# Single substitutions in a minibinder against a bacterial oxidized purine nucleoside triphosphate hydrolase

Target hydrolase sequence: MRQCTLVFVFNQKKQILLAMKKRGFGEGKWNGAGGKVEDGETIIQAASRELAEETGISIAPEKLEARGVLHFHFSSKPEWNQDVNVFVSHGYTGSFEETEEMKPEWFDTDKIPFDTMWEDDIYWLPRVIEGEKVEFEFYFGDDGLIEEYAEVYGG

Starting sequence of the 88-residue minibinder: MIFEFEFEADGAPATQIVDAELDGTARVYLYDAASGKTYDFPIRIRTEKRRRLYSKDAPVRYMSLELRKKASENLEKVADVLEARKNQ

Predicted starting complex, target first:
């Protein structure tokens, strides 16, 4: 299973940092910062690296707080199957700027633009914002939309 | 098997009925006095790896966070009973 990362940063005003993908896969959608885990790094190292590359924001890996994992399954494209490892941070250094690829912006946590985010985010992101650790499985059909989903619990 | 739970969410009473088969197929009926809404939807409870499977049309995402969380805790109790019965 391909391993990926997703990082959400919060400031002291209870705002969440999202970035708009300006081109390519996911163009026009807001999301946290993240990407694929590369050879020779741990998952949490990849989370820190992708955040810095996409936003200019520095957070040492040991300052990231794990909030769970999302398992994505694509019935018509099983090579796209992936685990997304979710992290949050309540502090950061550096400053972000809009680039050719990404437009970062702070959002109030009660005004998250779910309509311009991936469909799954509304199922789990509010719980992560409240401090929960989550585990979900999402099953996408041929149209790229969710057909079914599962909560993973207890154990 | 029919499970009935009474609890409080968002400052008001709520009632949850879960009609489950031993194989984990189930139907949830949930009344939420705080919103005045009733929810009625199928789920599948998988005791292996502890999954609750919903269709995309299940109304769970429209429930308040407190209601959803407490209703999910009750479903964990149902899963424990189903698992115990399978091992008899």
């Amino acid at each position: 299973m391909r391993q990926c990362t997703l990082v959400f940063v919060f400031n002291q005003k209870k705002q969440i940092l999202l970035a708009m993908k300006k081109r390519g896969f996911g163009e026009g959608k807001w999301n946290g910062a993240g990407g694929k885990v590369e050879d020779g790094e741990t998952i949490i190292q990849a989370a820190s690296r992708e955040l810095a590359e996409e936003t200019g924001i520095s957070i040492a890996p040991e300052k990231l707080e794990a909030r769970g994992v999302l398992h994505f399954h694509f019935s018509s494209k099983p090579e796209w199957n992936q685990d997304v490892n979710v992290f949050v941070s309540h502090g950061y250094t550096g400053s972000f700027e809009e680039t050719e690829e990404m437009k970062p912006e702070w959002f109030d946590t009660d005004k998250i633009p779910f309509d311009t985010m991936w469909e799954d985010d509304i199922y789990w992101l509010p719980r992560v914002i409240e401090g929960e650790k989550v585990e979900f499985e999402f099953y996408f059909g041929d149209d790229g939309l969710i057909e079914e989903y599962a909560e993973v619990y207890g154990g | 098997m029919i499970f009935e739970f009474e609890f409080e969410a968002d400052g008001a009473p709520a009632t949850q009925i879960v009609d489950a088969e031993l194989d984990g197929t189930a139907r949830v009926y949930l009344y939420d006095a705080a919103s005045g809404k009733t929810y009625d939807f199928p789920i599948r409870i998988r005791t292996e790896k502890r999954r609750r499977l919903y269709s995309k049309d299940a109304p769970v995402r429209y429930m308040s966070l407190e209601l959803r969380k407490k209703a999910s805790e009750n479903l964990e109790k149902v899963a424990d009973v189903l698992e115990a019965r399978k091992n008899q």

The target site had a strand portion, including E137, Y139 and the run from E147 to V152, flanked by I146 and Y153. Beside it lay a helical patch of I122, Y123, P126, R127 and E130, followed by E132 in a loop. In the starting model, binder R44 formed a salt bridge with target E148. From the binder helix, L65 rested against target P126, R127 and E130, K69 paired with target E132, and E76 lay against target Y153.

All structures, and all gains, losses and ties in binding, were computed rather than measured. Each step made one substitution in the parent sequence, meaning the best design up to that point.

Step 1. With R50Y in place, the binder was predicted to fall far below the parent sequence. R50, in the binder's fifth strand, had only grazed the target's last residues, V152 to G155. The tyrosine variant could not be placed reliably on the target, so the loss could not be traced to a contact.

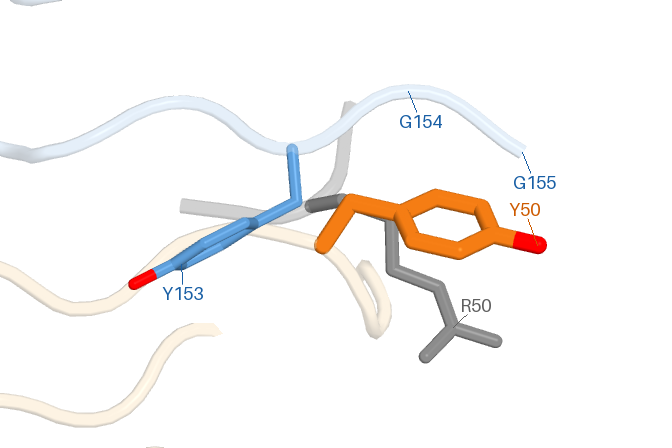
R50Y with target Y153, G154 and G155, showing the old side chain in gray, the new one in orange and target residues in blue. The close-ups each come from a single predicted structure, whose polar contacts are dashed; only those that persist from model to model count as bonds in the text.

Step 2. The Y54V variant showed much poorer predicted binding. Y54, farther along the same strand, had made marginal contact with target E148 and Y149, and the variant gave no dependable model of the complex. Valine suits strands, so loss of the large aromatic side chain was a likelier cause than backbone preference.

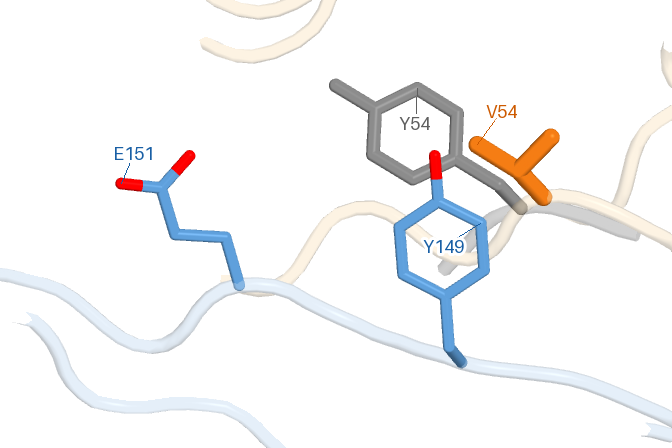
Y54V with target Y149 and E151.

Step 3. For R50F, the computed verdict was strongly unfavorable. The arginine's faint contact with the target's tail gave way to an uncertain binding geometry. Both aromatic replacements had now fared badly, suggesting that the charge or flexibility of R50 mattered.

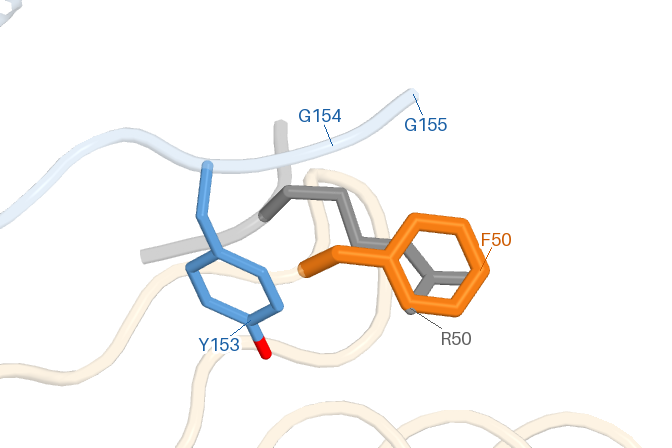
R50F, laid onto the earlier design's pose, with target Y153, G154 and G155.

Step 4. With Y54M, the binder was expected to bind the target less well. The tyrosine had brushed target E148 and Y149, whereas the methionine variant had no trustworthy placement. The penalty was milder than with valine, perhaps because a longer, flexible chain replaced more of the ring's reach.

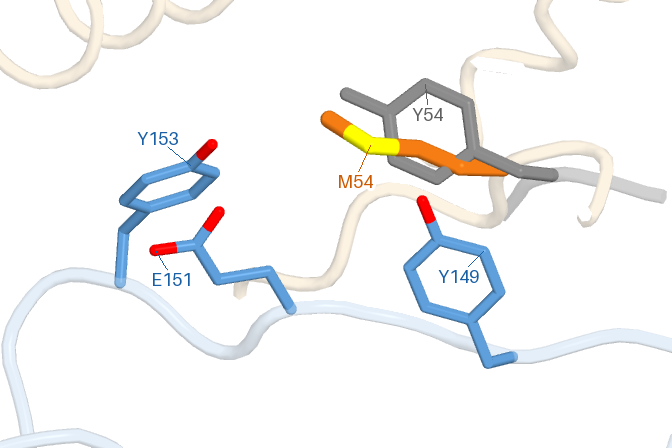
Y54M with target Y149, E151 and Y153.

Step 5. Carrying Y54E, the binder underperformed the parent sequence in the prediction. An acid replaced the ring that had lain near target E148 and Y149, and the complex was again poorly defined. Repulsion from this acidic strand was possible, but neutral valine had done worse, so charge alone could not account for the series.

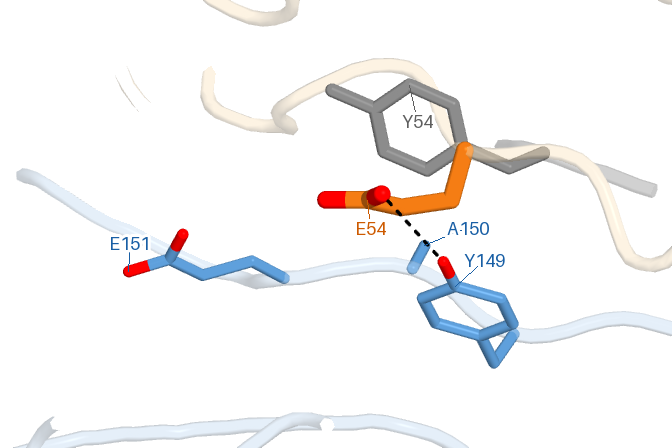
Y54E with target Y149, A150 and E151.

Step 6. The L53Q variant showed far weaker modelled binding. L53, also in the fifth strand, had lightly touched target Y149 and A150, and no reliable arrangement emerged with glutamine. A polar amide may have been ill suited to a position that needed nonpolar packing, whether within the binder or against the target.

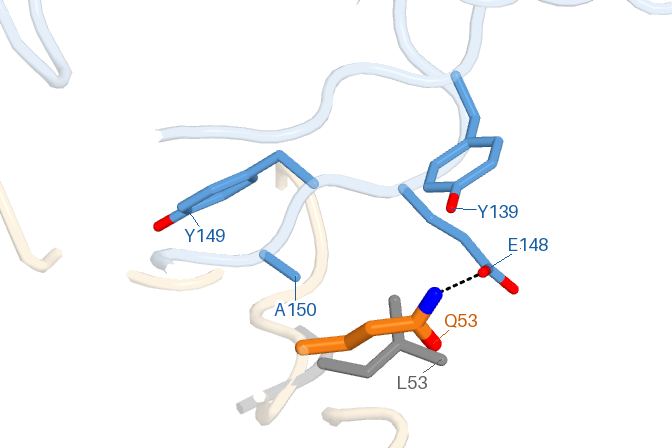
L53Q with target Y139, E148, Y149 and A150.

Step 7. For V60M, the predicted effect on binding was strongly unfavorable. V60 sat in a binder loop at the fringe of target Y149. The longer methionine may have crowded this spot, although the variant's position on the target was too uncertain to confirm that.

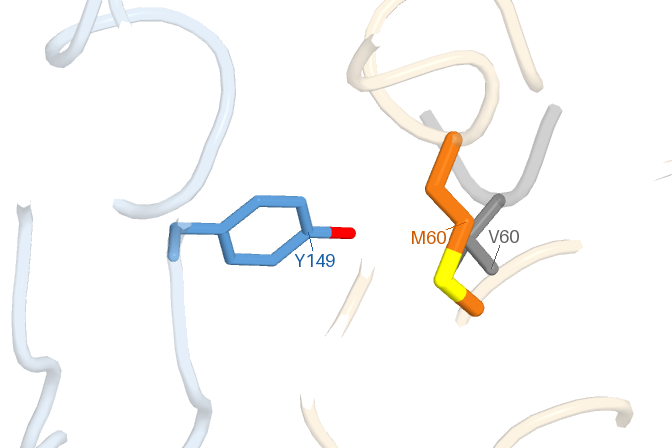
V60M with target Y149.

Step 8. With R51Y, the binder was expected to bind much worse. R51, in the fifth strand, had skimmed target E151, V152 and Y153, and the variant yielded no credible complex. Removing a positive charge beside a glutamate-rich surface was a plausible cause.

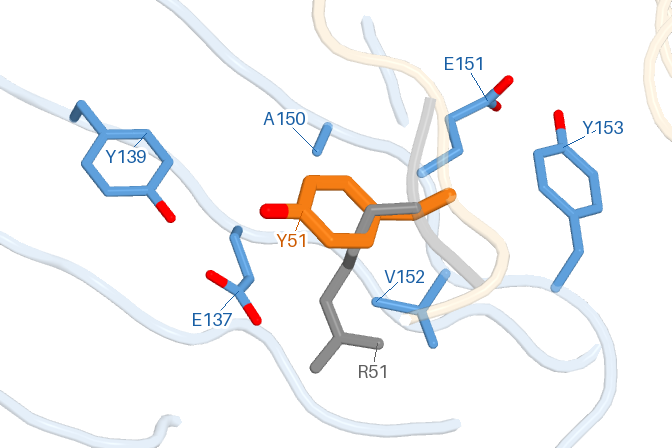
R51Y with target E137, Y139 and A150 to Y153.

Step 9. With R52H in place, the binder was predicted to trail the parent sequence, which was still the starting design. R52 had made slight contact with target A150 and E151, while the histidine variant could not be positioned with confidence. Histidine is shorter and mostly uncharged, and may have given up attraction to E151 without offering anything in return.

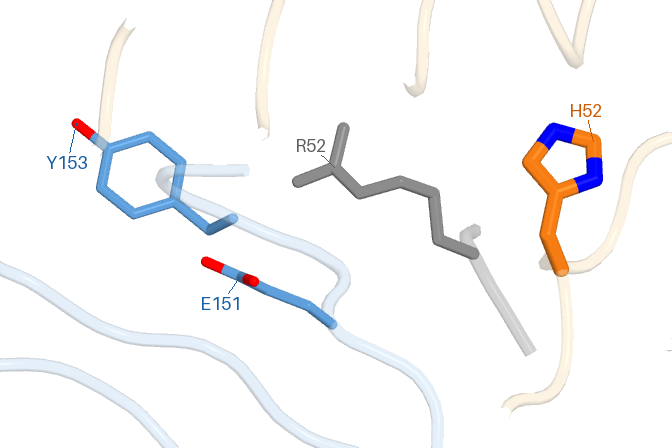
R52H with target E151 and Y153.

Step 10. The R46D variant showed far better predicted binding and became the parent sequence. R46, in the binder's fourth strand, had no persistent target contact, and D46 only grazed target Y153. Elsewhere, binder R51 gained a hydrogen bond to target Y139. The aspartate's own contact did not explain so large an effect. One possibility was that it eased repulsion among the binder's many nearby basic residues and helped the fifth strand settle against the target.

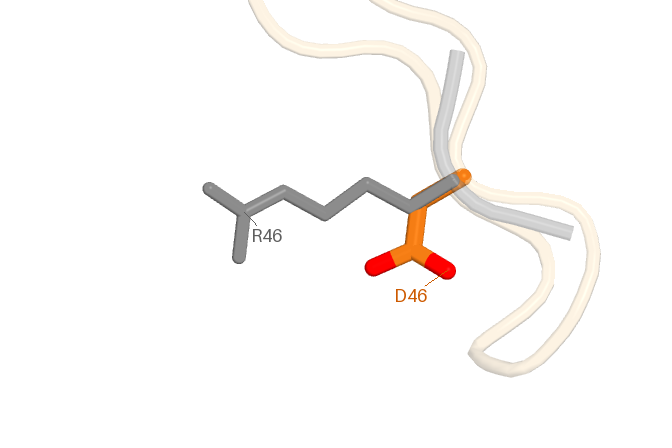
R46D, with no target residue close enough to be drawn.

Step 11. For R52I, the computed verdict was favorable, and the substitution was carried forward with R46D. In the parent sequence, R52 made a backbone hydrogen bond and a salt bridge with target E151 and leaned on target Y153. Isoleucine kept the backbone bond and the packing but gave up the salt bridge. Binder S72 gained a hydrogen bond to E151, while binder R51 lost its packing against target V152. Unlike histidine, isoleucine strongly favors strands, which may have outweighed the lost charge pair.

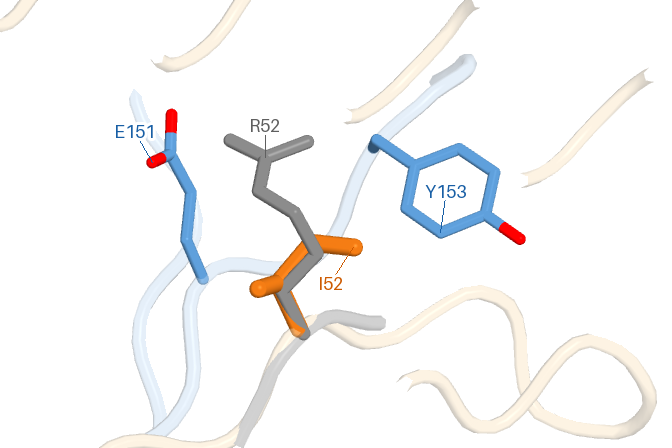
R52I with target E151 and Y153.

Step 12. With L53I, the binder was expected to bind about as well as before, and the substitution was not kept. Leucine's glancing contacts with target E148, Y149 and A150 were replaced by packing against E148. Set beside L53Q, this suggested that hydrophobic character mattered more here than exact shape.

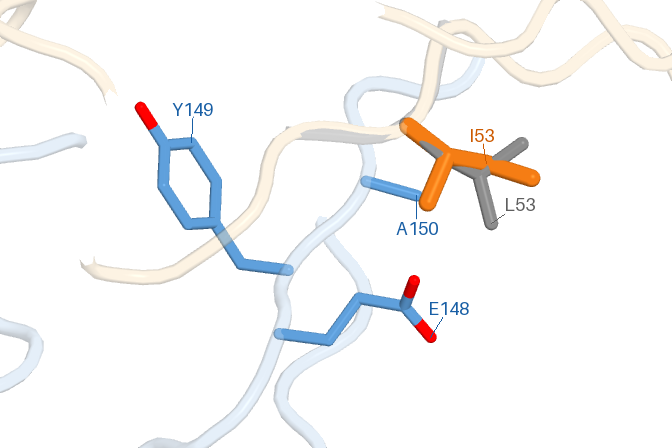
L53I with target E148, Y149 and A150.

Step 13. With E76K in place, the binder was predicted to outperform the parent sequence, and the variant took its place. This helix position still lay against target Y153, and the lysine added a salt bridge with target E151. Binder K69 also gained packing against target R127. K76 itself came close to the like charge of R127, but pairing with E151, which had lost its salt bridge in step 11, apparently more than compensated.

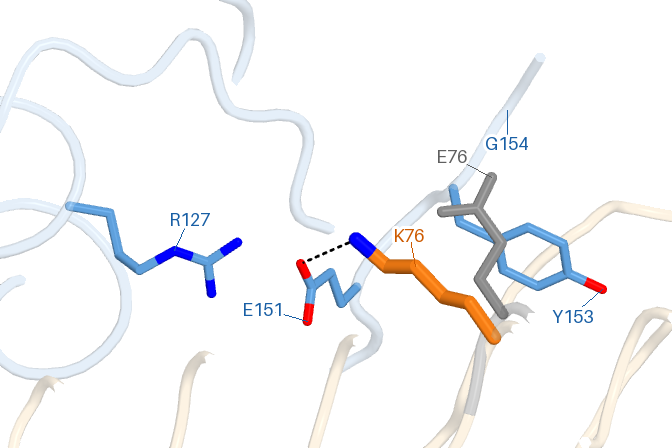
E76K with target R127, E151, Y153 and G154.

Step 14. The Y54I variant showed much poorer computed binding. In the current parent sequence, Y54 formed a backbone hydrogen bond with target Y149 and packed against it, and isoleucine did both as well. The contacts therefore did not explain the loss, though it echoed the result for valine, another β-branched residue lacking a ring.

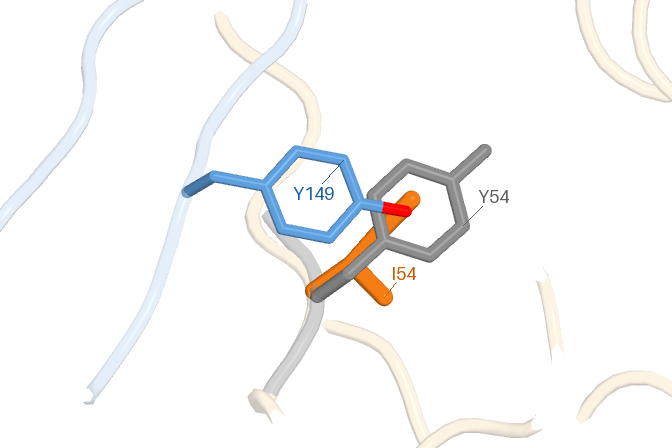
Y54I with target Y149.

Step 15. For V60S, the predicted effect was unfavorable. Serine turned a faint contact with target Y149 into a hydrogen bond, but binder K56 no longer packed against target I146. Since the larger methionine had also done poorly, a compact nonpolar side chain may have been needed to hold this loop in shape.

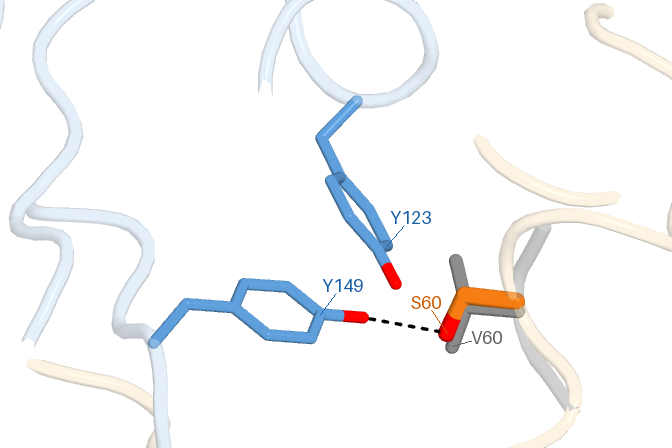
V60S with target Y123 and Y149.

Step 16. With S72R, the binder was expected to bind far less well. The serine, on the binder helix, had hydrogen-bonded to target E151. Arginine formed salt bridges with target E132 and E151 but also pressed against the positively charged target R127. Binder L65 and K69 both lost their packing against R127, and K69 also lost its packing against E132. The bulky cation probably disrupted more of the helix interface than its new salt bridges repaid.

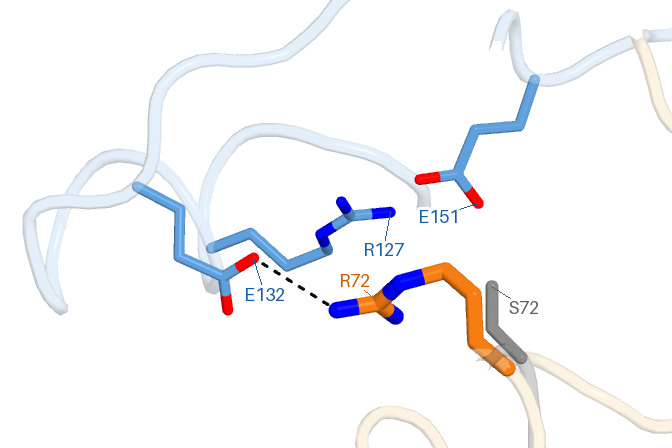
S72R with target R127, E132 and E151.

Step 17. Carrying Y54W, the binder fell far short of the parent sequence in the prediction. Tryptophan preserved both the backbone hydrogen bond and the packing with target Y149, so the contacts again gave no explanation. Aromatic character alone was evidently insufficient, and tyrosine's particular size or its hydroxyl may have mattered.

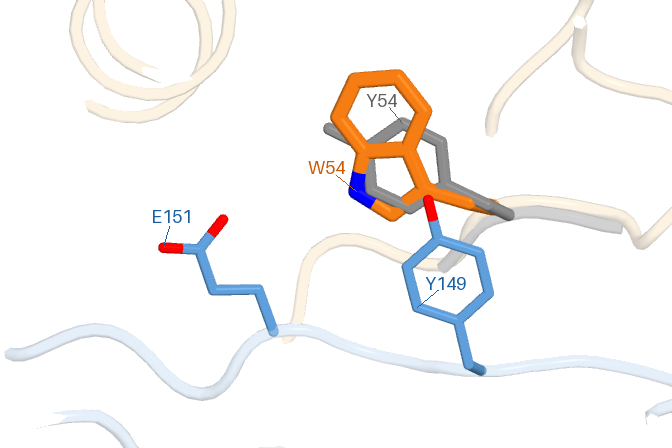
Y54W with target Y149 and E151.

The best design overall combined R46D, R52I and E76K. It was predicted to bind far better than the starting design, and its interface was modelled with confidence.

Final sequence: MIFEFEFEADGAPATQIVDAELDGTARVYLYDAASGKTYDFPIRIDTEKRRILYSKDAPVRYMSLELRKKASENLKKVADVLEARKNQ

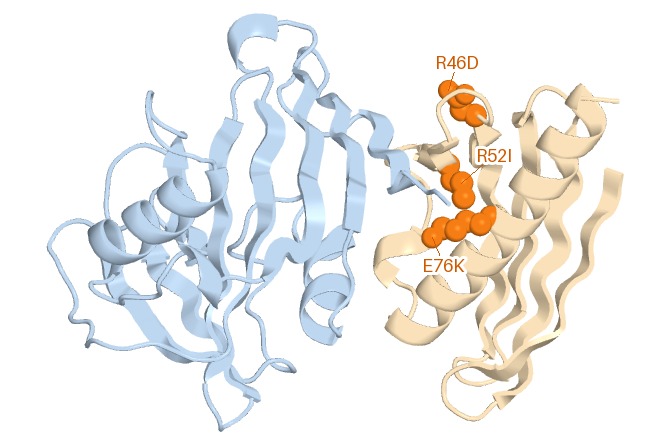
The whole final complex, with the target in pale blue, the binder in pale orange and the side chains changed by R46D, R52I and E76K as orange spheres.

Overall, the predictions favored a binder that paired with the target's last strand and its flanking residues, through backbone hydrogen bonds from binder R50, I52, Y54 and K56 to target Y153, E151, Y149 and E147, respectively. Along this binder segment they preferred arginine to the aromatic residues tried at positions 50 and 51, with R51 reaching target E137 and Y139. They also favored isoleucine at 52, an aliphatic residue at 53 and tyrosine at 54. Two binder positions with little direct contact mattered as well: aspartate was much preferred to arginine at 46, and valine was the best residue tried at 60.

On the binder helix, the favored arrangement kept L65 and K69 against the target patch from P126 to E132, while a small polar residue at 72 and a lysine at 76 engaged target E151. The predictions argued against replacing binder Y54, placing polar residues at 53 or 60, lengthening the side chain at 60, or putting arginine at 72 beside target R127. An added hydrogen bond or salt bridge did not by itself mean better predicted binding, as seen at 60 and 72, where it came at the expense of neighboring packing.